Client: This site on the sulfurtransferase TusB, from Gammaproteobacteria, combines a strand's exposed backbone, greasy side chains and scattered charges. How does a binder satisfy the polar groups while covering the hydrophobic ones?

The target is: MTLHLIQRSPFSNSALKDCLNIIDSQDSILLMEDGVYGLQHSLMQQTKLTAYALQEDMTARGLTSKNSIKEIDYCEFVNLCSQHQHVISWY

The starting design, a 92-residue minibinder, is: SPLKIRLLLVARRDELSEEELAEIRKEAMRYAKEYPGIPVDFFGGDPDRFVRELEEELEKKGFRVKVVEVRSKEDVERAIEEAIEEKERESQ

Modelled complex:
Amino acid sequence: MTLHLIQRSPFSNSALKDCLNIIDSQDSILLMEDGVYGLQHSLMQQTKLTAYALQEDMTARGLTSKNSIKEIDYCEFVNLCSQHQHVISWY
Amino acid sequence: SPLKIRLLLVARRDELSEEELAEIRKEAMRYAKEYPGIPVDFFGGDPDRFVRELEEELEKKGFRVKVVEVRSKEDVERAIEEAIEEKERESQ
């Protein structure tokens, strides 16, 4: 079970699309840094995967959570990483 | 009891091209699928905060955490080989 960190905007980079092409159904996605713009992208509306977004990065960009994507703070993010077998960053 | 090793691979995004980062990520993912006995993490970005915070939480869970800066897929291969050897040596 892998946690995938999306760190680039899906509007200017293929990181989210590339991740979704290889992700397993048991994996989770975390949007962080410019990846939080994924909250506004149709790719995140089409997925059924468990998804999170880092609160501090959303706040810095004036974004609010939509759909079932859960906002988490940095402490929760670190704990989430520790609960997964692997953490893979998409930059 | 068997040694629990978790390998934290870090790649500083300001020092590497997008192509180099993609190669490193692909190699890390390959090993994550092929060698499930050693959890492998890959973080591309600004790793100082991430590494400090995550290493502490993993140690509470009983892992020996190996933090390795990687600049190529060869660095990833080397780091994983060393972790496997350490785990095997300590299993005796």
């Amino acid at each position: 079970m892998t946690l995938h960190l999306i760190q680039r905007s899906p509007f200017s980079n293929s990181a989210l699309k590339d991740c979704l092409n290889i992700i397993d159904s048991q994996d989770s996605i975390l949007l962080m840094e410019d990846g939080v713009y994924g909250l506004q992208h149709s790719l995140m509306q089409q997925t059924k995967l468990t998804a999170y977004a880092l609160q501090e990065d959303m706040t810095a960009r004036g974004l609010t959570s939509k759909n079932s994507i859960k906002e988490i703070d940095y402490c929760e993010f670190v704990n989430l990483c520790s609960q997964h077998q692997h953490v893979i960053s998409w930059y | 009891s068997p040694l629990k090793i978790r390998l934290l691979l870090v790649a500083r995004r300001d020092e590497l091209s997008e192509e180099e980062l993609a190669e490193i990520r692909k190699e890390a993912m390959r090993y994550a699928k092929e060698y499930p006995g050693i959890p492998v993490d890959f973080f591309g970005g600004d790793p100082d905060r991430f590494v400090r915070e995550l290493e502490e939480e993993l140690e509470k869970k009983g892992f020996r955490v190996k933090v390795v800066e990687v600049r190529s897929k060869e660095d990833v291969e080397r780091a994983i080989e060393e972790a496997i050897e350490e785990k095997e040596r300590e299993s005796q």

Consultant: The binder's second strand pairs with the target strand running from His86 to Trp90. Its first helix covers target Ile88, Trp90 and Tyr91, while its second lies against the target helix carrying Tyr74 to Ser82. All structures and binding effects here are computed, and none is measured.

Client: Compare each step with the best design so far. What does Arg13→Lys do in the binder's loop?

Consultant: Predicted binding is about the same. Lysine still rests on target Tyr91 but loses arginine's salt bridge to target Glu33, so that bridge seems to contribute little.

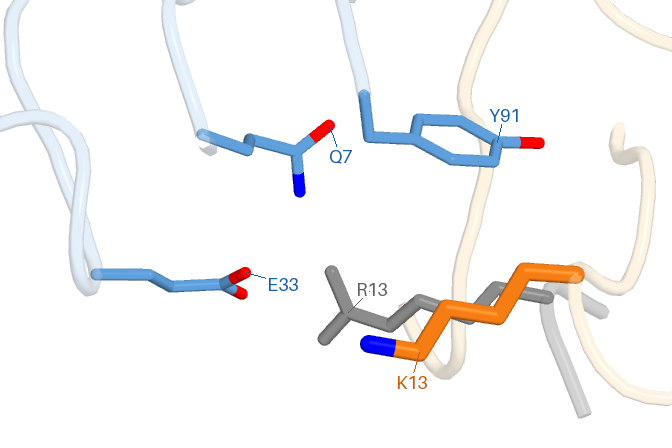
Arg13→Lys near target Gln7, Glu33 and Tyr91, with the old side chain gray, the new one orange and target residues blue. The close-ups each come from a single predicted structure, whose polar contacts are dashed; the description keeps to bonds found in a majority of the models.

Client: And Arg49→Leu, in the second helix?

Consultant: The calculation has no real preference. Leucine cannot keep the salt bridge to target Glu56 and only grazes target Tyr74, which arginine lay against. Binder Phe50 now reaches that ring, perhaps compensating.

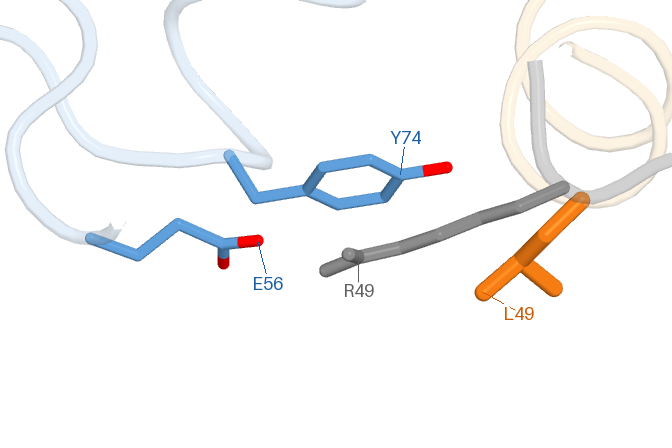
Arg49→Leu with target Glu56 and Tyr74.

Client: What about Glu53→Val/Leu54→Ala, along the same helix?

Consultant: The pair is expected to hurt. Valine keeps glutamate's contacts with target Tyr74 and Val78, but alanine is too short to cover target Cys81 and Ser82 as leucine did. That lost packing is a plausible cause, although neither mutation appears alone.

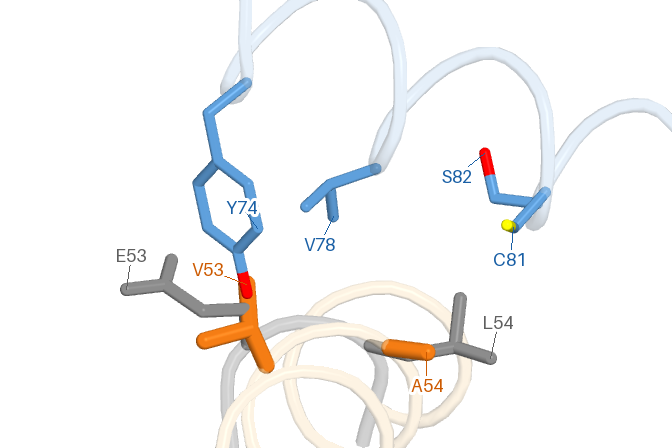
Glu53→Val/Leu54→Ala with target Tyr74, Val78, Cys81 and Ser82.

Client: How does Arg13→Gly/Lys61→Glu fare?

Consultant: Predicted binding hardly moves. Glycine gives up the bridge to target Glu33 and most contact with target Tyr91. At the second helix's end, glutamate hydrogen-bonds to target Ser82, where lysine simply rested. Either both effects are small or they cancel.

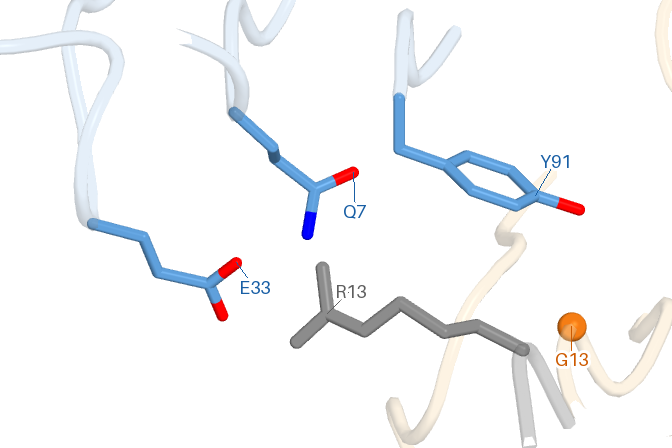
Arg13→Gly with target Gln7, Glu33 and Tyr91.

Client: And Met29→Ala/Arg49→Met?

Consultant: This is disfavored by the calculation. Met29, in the first helix, spans target Ile22, Ile88 and Trp90, and alanine leaves that hydrophobic patch without its partner. Methionine at 49 loses the bridge to target Glu56 and most contact with Tyr74. Leucine did likewise harmlessly, so I suspect position 29, without proof.

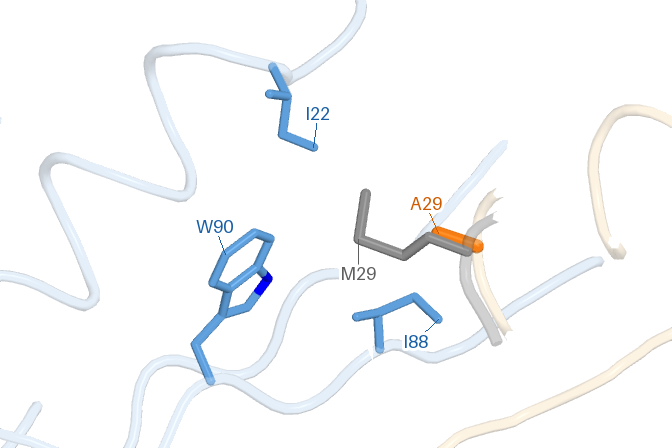
Met29→Ala with target Ile22, Ile88 and Trp90.

Client: What happens with Phe42→Trp, on the pairing strand?

Consultant: It is expected to make little difference. The backbone hydrogen bonds to target Val87 and Ser89 persist, and the larger ring adds target Ile88 to its packing on Ser89. There seems to be room, but no reward for bulk alone.

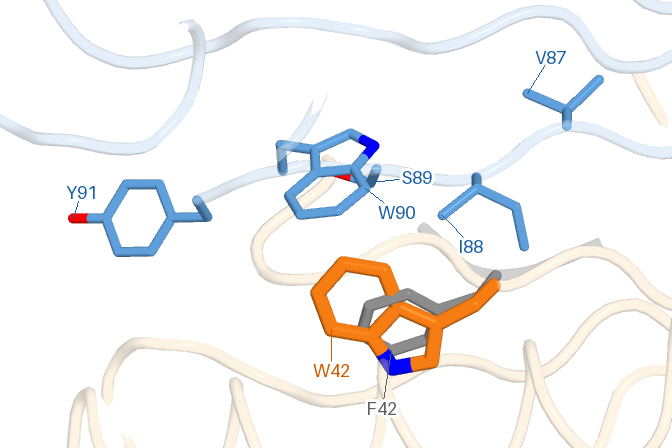
Phe42→Trp beside target Val87 through Tyr91.

Client: How about Arg49→Tyr/Phe50→Met?

Consultant: The calculation rates it about level. Tyr49 stays against target Tyr74 but cannot form the salt bridge to Glu56. Met50 keeps phenylalanine's contact with target Phe77, loses Cys81, and gains a backbone hydrogen bond to Tyr74.

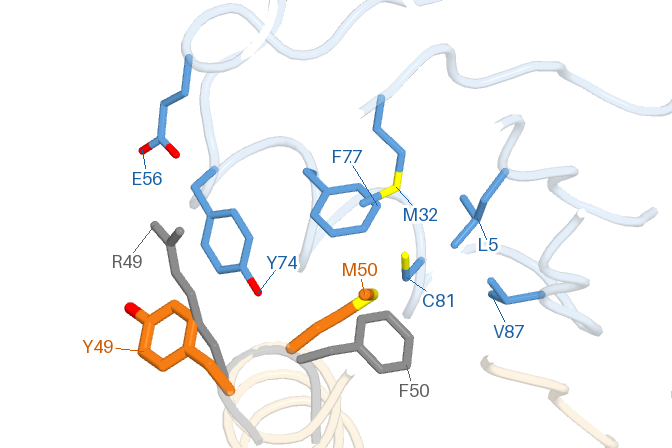
Arg49→Tyr/Phe50→Met with target residues including Glu56, Tyr74, Phe77 and Cys81.

Client: What does Lys61→Ser do?

Consultant: Predicted binding is essentially unchanged. The short serine makes no lasting contact where lysine reached target Ser82, suggesting that this end of the helix carries little load.

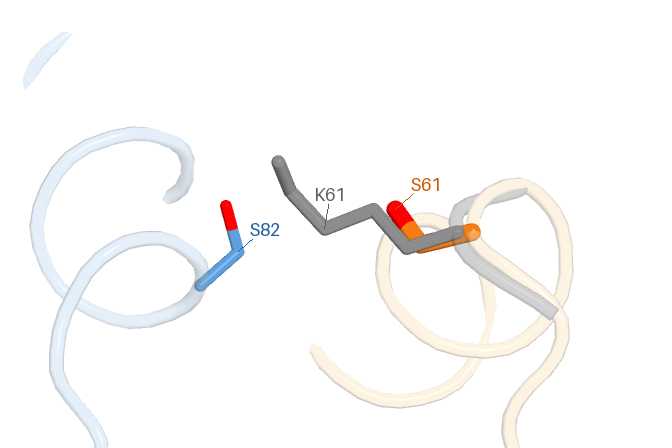
Lys61→Ser with target Ser82.

Client: And Glu18→Arg, in the first helix?

Consultant: It is expected to be neutral. Reversing the charge removes the salt bridge to target Arg8, and the new arginine finds no stable partner. Exposed ion pairs often gain little over contact with water, which may apply here.

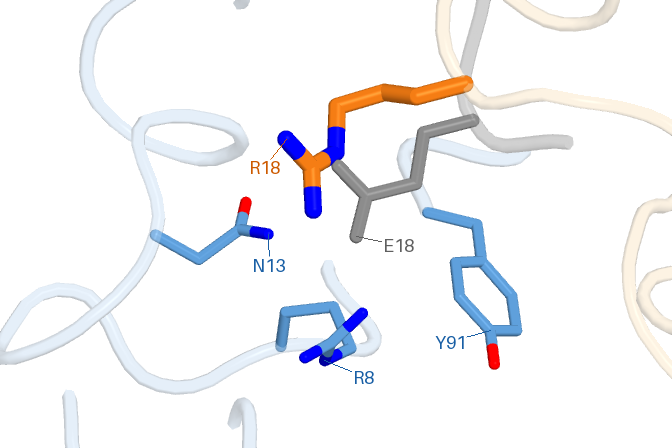
Glu18→Arg with target Arg8, Asn13 and Tyr91.

Client: What about Arg13→Asn?

Consultant: The calculation is indifferent. Asparagine lets go of both target Glu33 and Tyr91. Together with lysine and glycine, this suggests that the loop position is permissive.

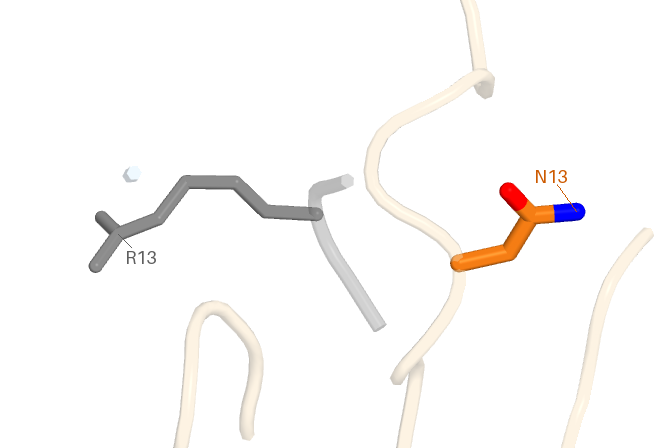
Arg13→Asn with the old binder overlaid on the new pose, and no target residue near enough to draw.

Client: How does Arg25→Glu, in the first helix, compare?

Consultant: Predicted binding is weaker. Arginine lies across target Ile88 and Trp90, whereas glutamate keeps only Trp90. Arginine's long chain can cover hydrophobic surface, and its positive tip suits an aromatic ring, so reach, charge or both may matter.

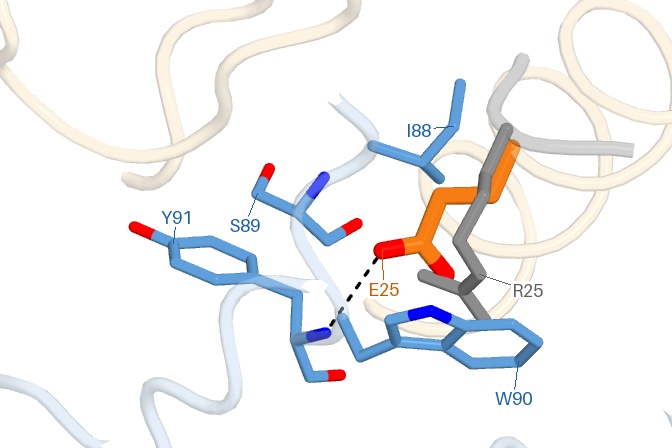
Arg25→Glu with target Ile88, Ser89, Trp90 and Tyr91.

Client: And Ile80→Val, in the binder's third helix?

Consultant: No appreciable effect is expected. Neither side chain makes sustained contact with the target, so losing a methyl group here leaves the interface much as it was.

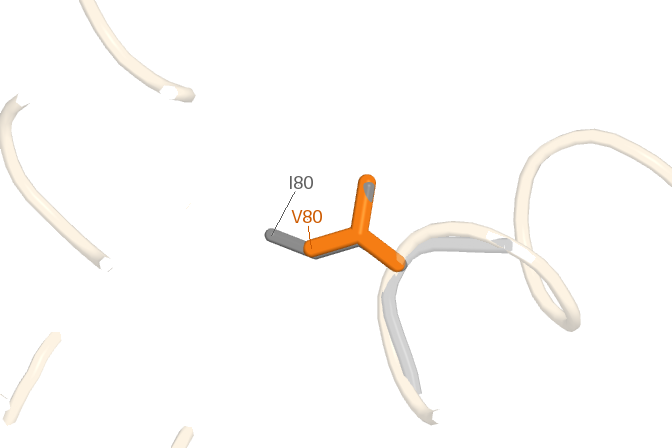
Ile80→Val, with no target residue near enough to draw.

Client: What comes of Arg6→Ser/Glu57→Trp?

Consultant: Predicted binding is far weaker. From the first strand, Arg6 hydrogen-bonds to the backbone of target Cys81 and His84, and serine cannot reach. Arginine suits the carbonyls exposed where a helix ends. In the second helix, Trp57 keeps glutamate's contact with target Val78 and adds Asn79, while binder Phe50 and Glu53 lose target Cys81 and Val78 respectively. The missing arginine, the bulky tryptophan or both could be responsible.

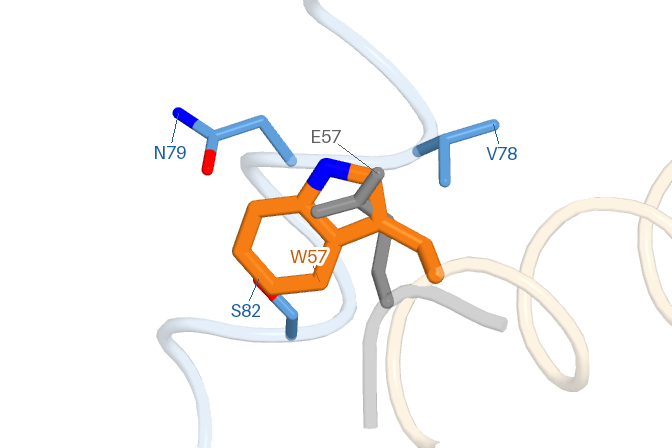
Glu57→Trp with target Val78, Asn79 and Ser82.

Client: And Arg25→Thr/Arg49→Asn?

Consultant: The calculation disfavors it. Threonine keeps target Trp90 but loses Ile88, as glutamate did. Asparagine drops the bridge to target Glu56 and scarcely meets Tyr74. Since position 49 has tolerated such losses, position 25 is the likelier cause.

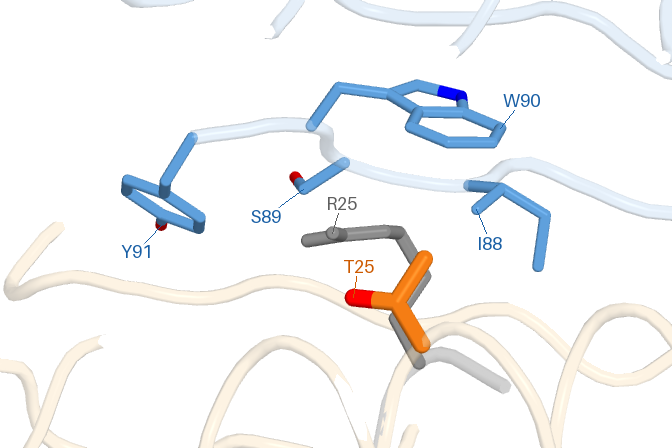
Arg25→Thr with target Ile88, Ser89, Trp90 and Tyr91.

Client: What does Phe50→Leu do in the second helix?

Consultant: It is expected to help, and becomes the best design so far. Leucine keeps the packing on target Phe77, gives up Cys81, and gains a backbone hydrogen bond to target Tyr74. Binder Lys61 also hydrogen-bonds to target Ser82. A smaller, branched side chain may let the helices settle together. However, Met50 made similar contacts alongside Tyr49 without a gain, so contacts alone do not explain this.

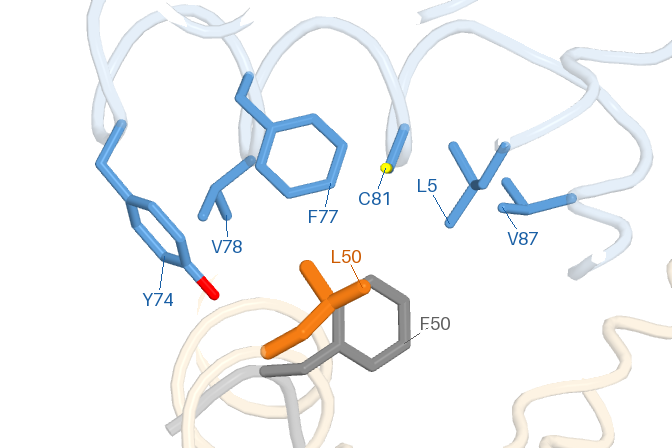
Phe50→Leu with target residues including Tyr74, Phe77, Val78 and Cys81.

Client: With Leu50 carried forward, what about Arg25→Asp?

Consultant: That is expected to hurt. In this design Arg25 covers target Ile88 and Trp90 and also hydrogen-bonds to the backbone of Ser89. Aspartate loses that bond and only brushes the patch, while binder Met29 slips off target Ile22 and Trp90. Every replacement so far is shorter than arginine and lacks its positive charge.

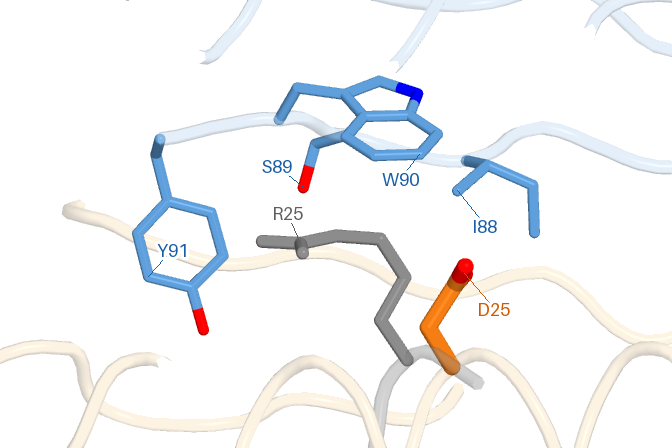
Arg25→Asp with target Ile88, Ser89, Trp90 and Tyr91.

Client: And Leu21→Ala/Phe42→Tyr?

Consultant: Predicted binding is stronger, so both mutations join Leu50 in the best design so far. Ala21, in the first helix, still touches target Tyr91, as leucine did. Tyr42 retains the strand pairing and the contact with Tyr91 that phenylalanine had by now, adding a hydrogen bond to that residue and packing on target Ile88. The salt bridges to target Arg8 and Glu33, absent with Leu50 alone, return. Alanine may make room for the new hydroxyl, but neither mutation can be credited separately.

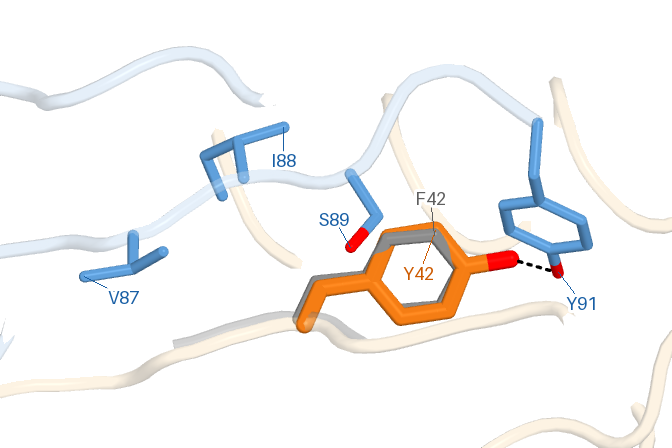
Phe42→Tyr with target Val87, Ile88, Ser89 and Tyr91.

Client: What does Glu53→Asp do on that background?

Consultant: The calculation finds it about equal, and it is not kept. Aspartate preserves the packing on target Tyr74 and Val78 and adds a hydrogen bond to Tyr74. Meanwhile, the backbone bond to that tyrosine moves from binder Leu50 to Arg49, apparently an even trade.

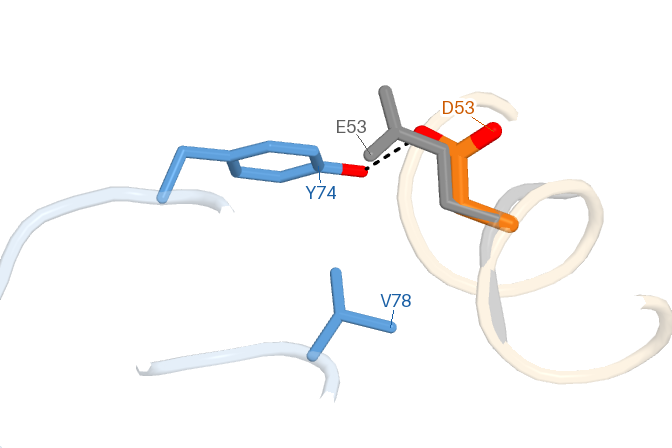
Glu53→Asp with target Tyr74 and Val78.

Client: And Arg13→Lys in this design?

Consultant: Predicted binding stays about level, so arginine remains. Lysine loses the bridge to target Glu33 and holds no other contact, again suggesting that the bridge is dispensable.

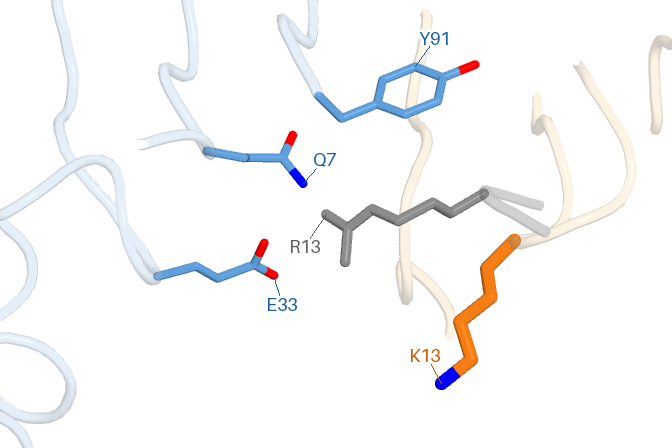
Arg13→Lys with target Gln7, Glu33 and Tyr91.

Client: Which design is best overall?

Consultant: The one carrying Leu21→Ala/Phe42→Tyr/Phe50→Leu. Its predicted binding is far stronger than the starting design's, and its interface is modelled with confidence.

Its sequence is: SPLKIRLLLVARRDELSEEEAAEIRKEAMRYAKEYPGIPVDYFGGDPDRLVRELEEELEKKGFRVKVVEVRSKEDVERAIEEAIEEKERESQ

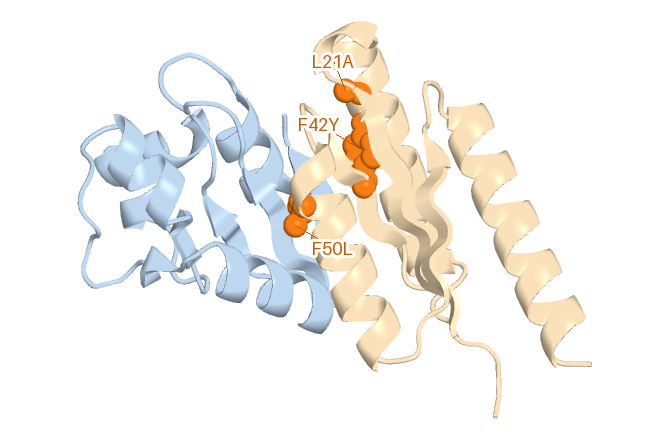
The final complex, with the target pale blue, the binder pale orange and side chains that differ from the start as orange spheres.

Client: So what does this target want from a binder?

Consultant: The predictions favor a strand, binder positions 40 to 44, hydrogen-bonded along target His86, Val87 and Ser89, with close packing on either side. On one side, they favor the long, positive Arg25 and hydrophobic Met29 over the patch around target Ile88 and Trp90, plus Tyr42 combined with a small Ala21 beside target Tyr91. On the other, they favor leucine at 50 against target Phe77. They also support keeping Leu54 on target Cys81 and Ser82, and Arg6 on the backbone of Cys81 and His84, though that evidence comes from paired mutations.

The charges at binder positions 13, 18, 49 and 61 appear negotiable. The predictions argue against short or acidic residues at 25 and, less certainly, against trimming 6, 29 or 54, or placing tryptophan at 57.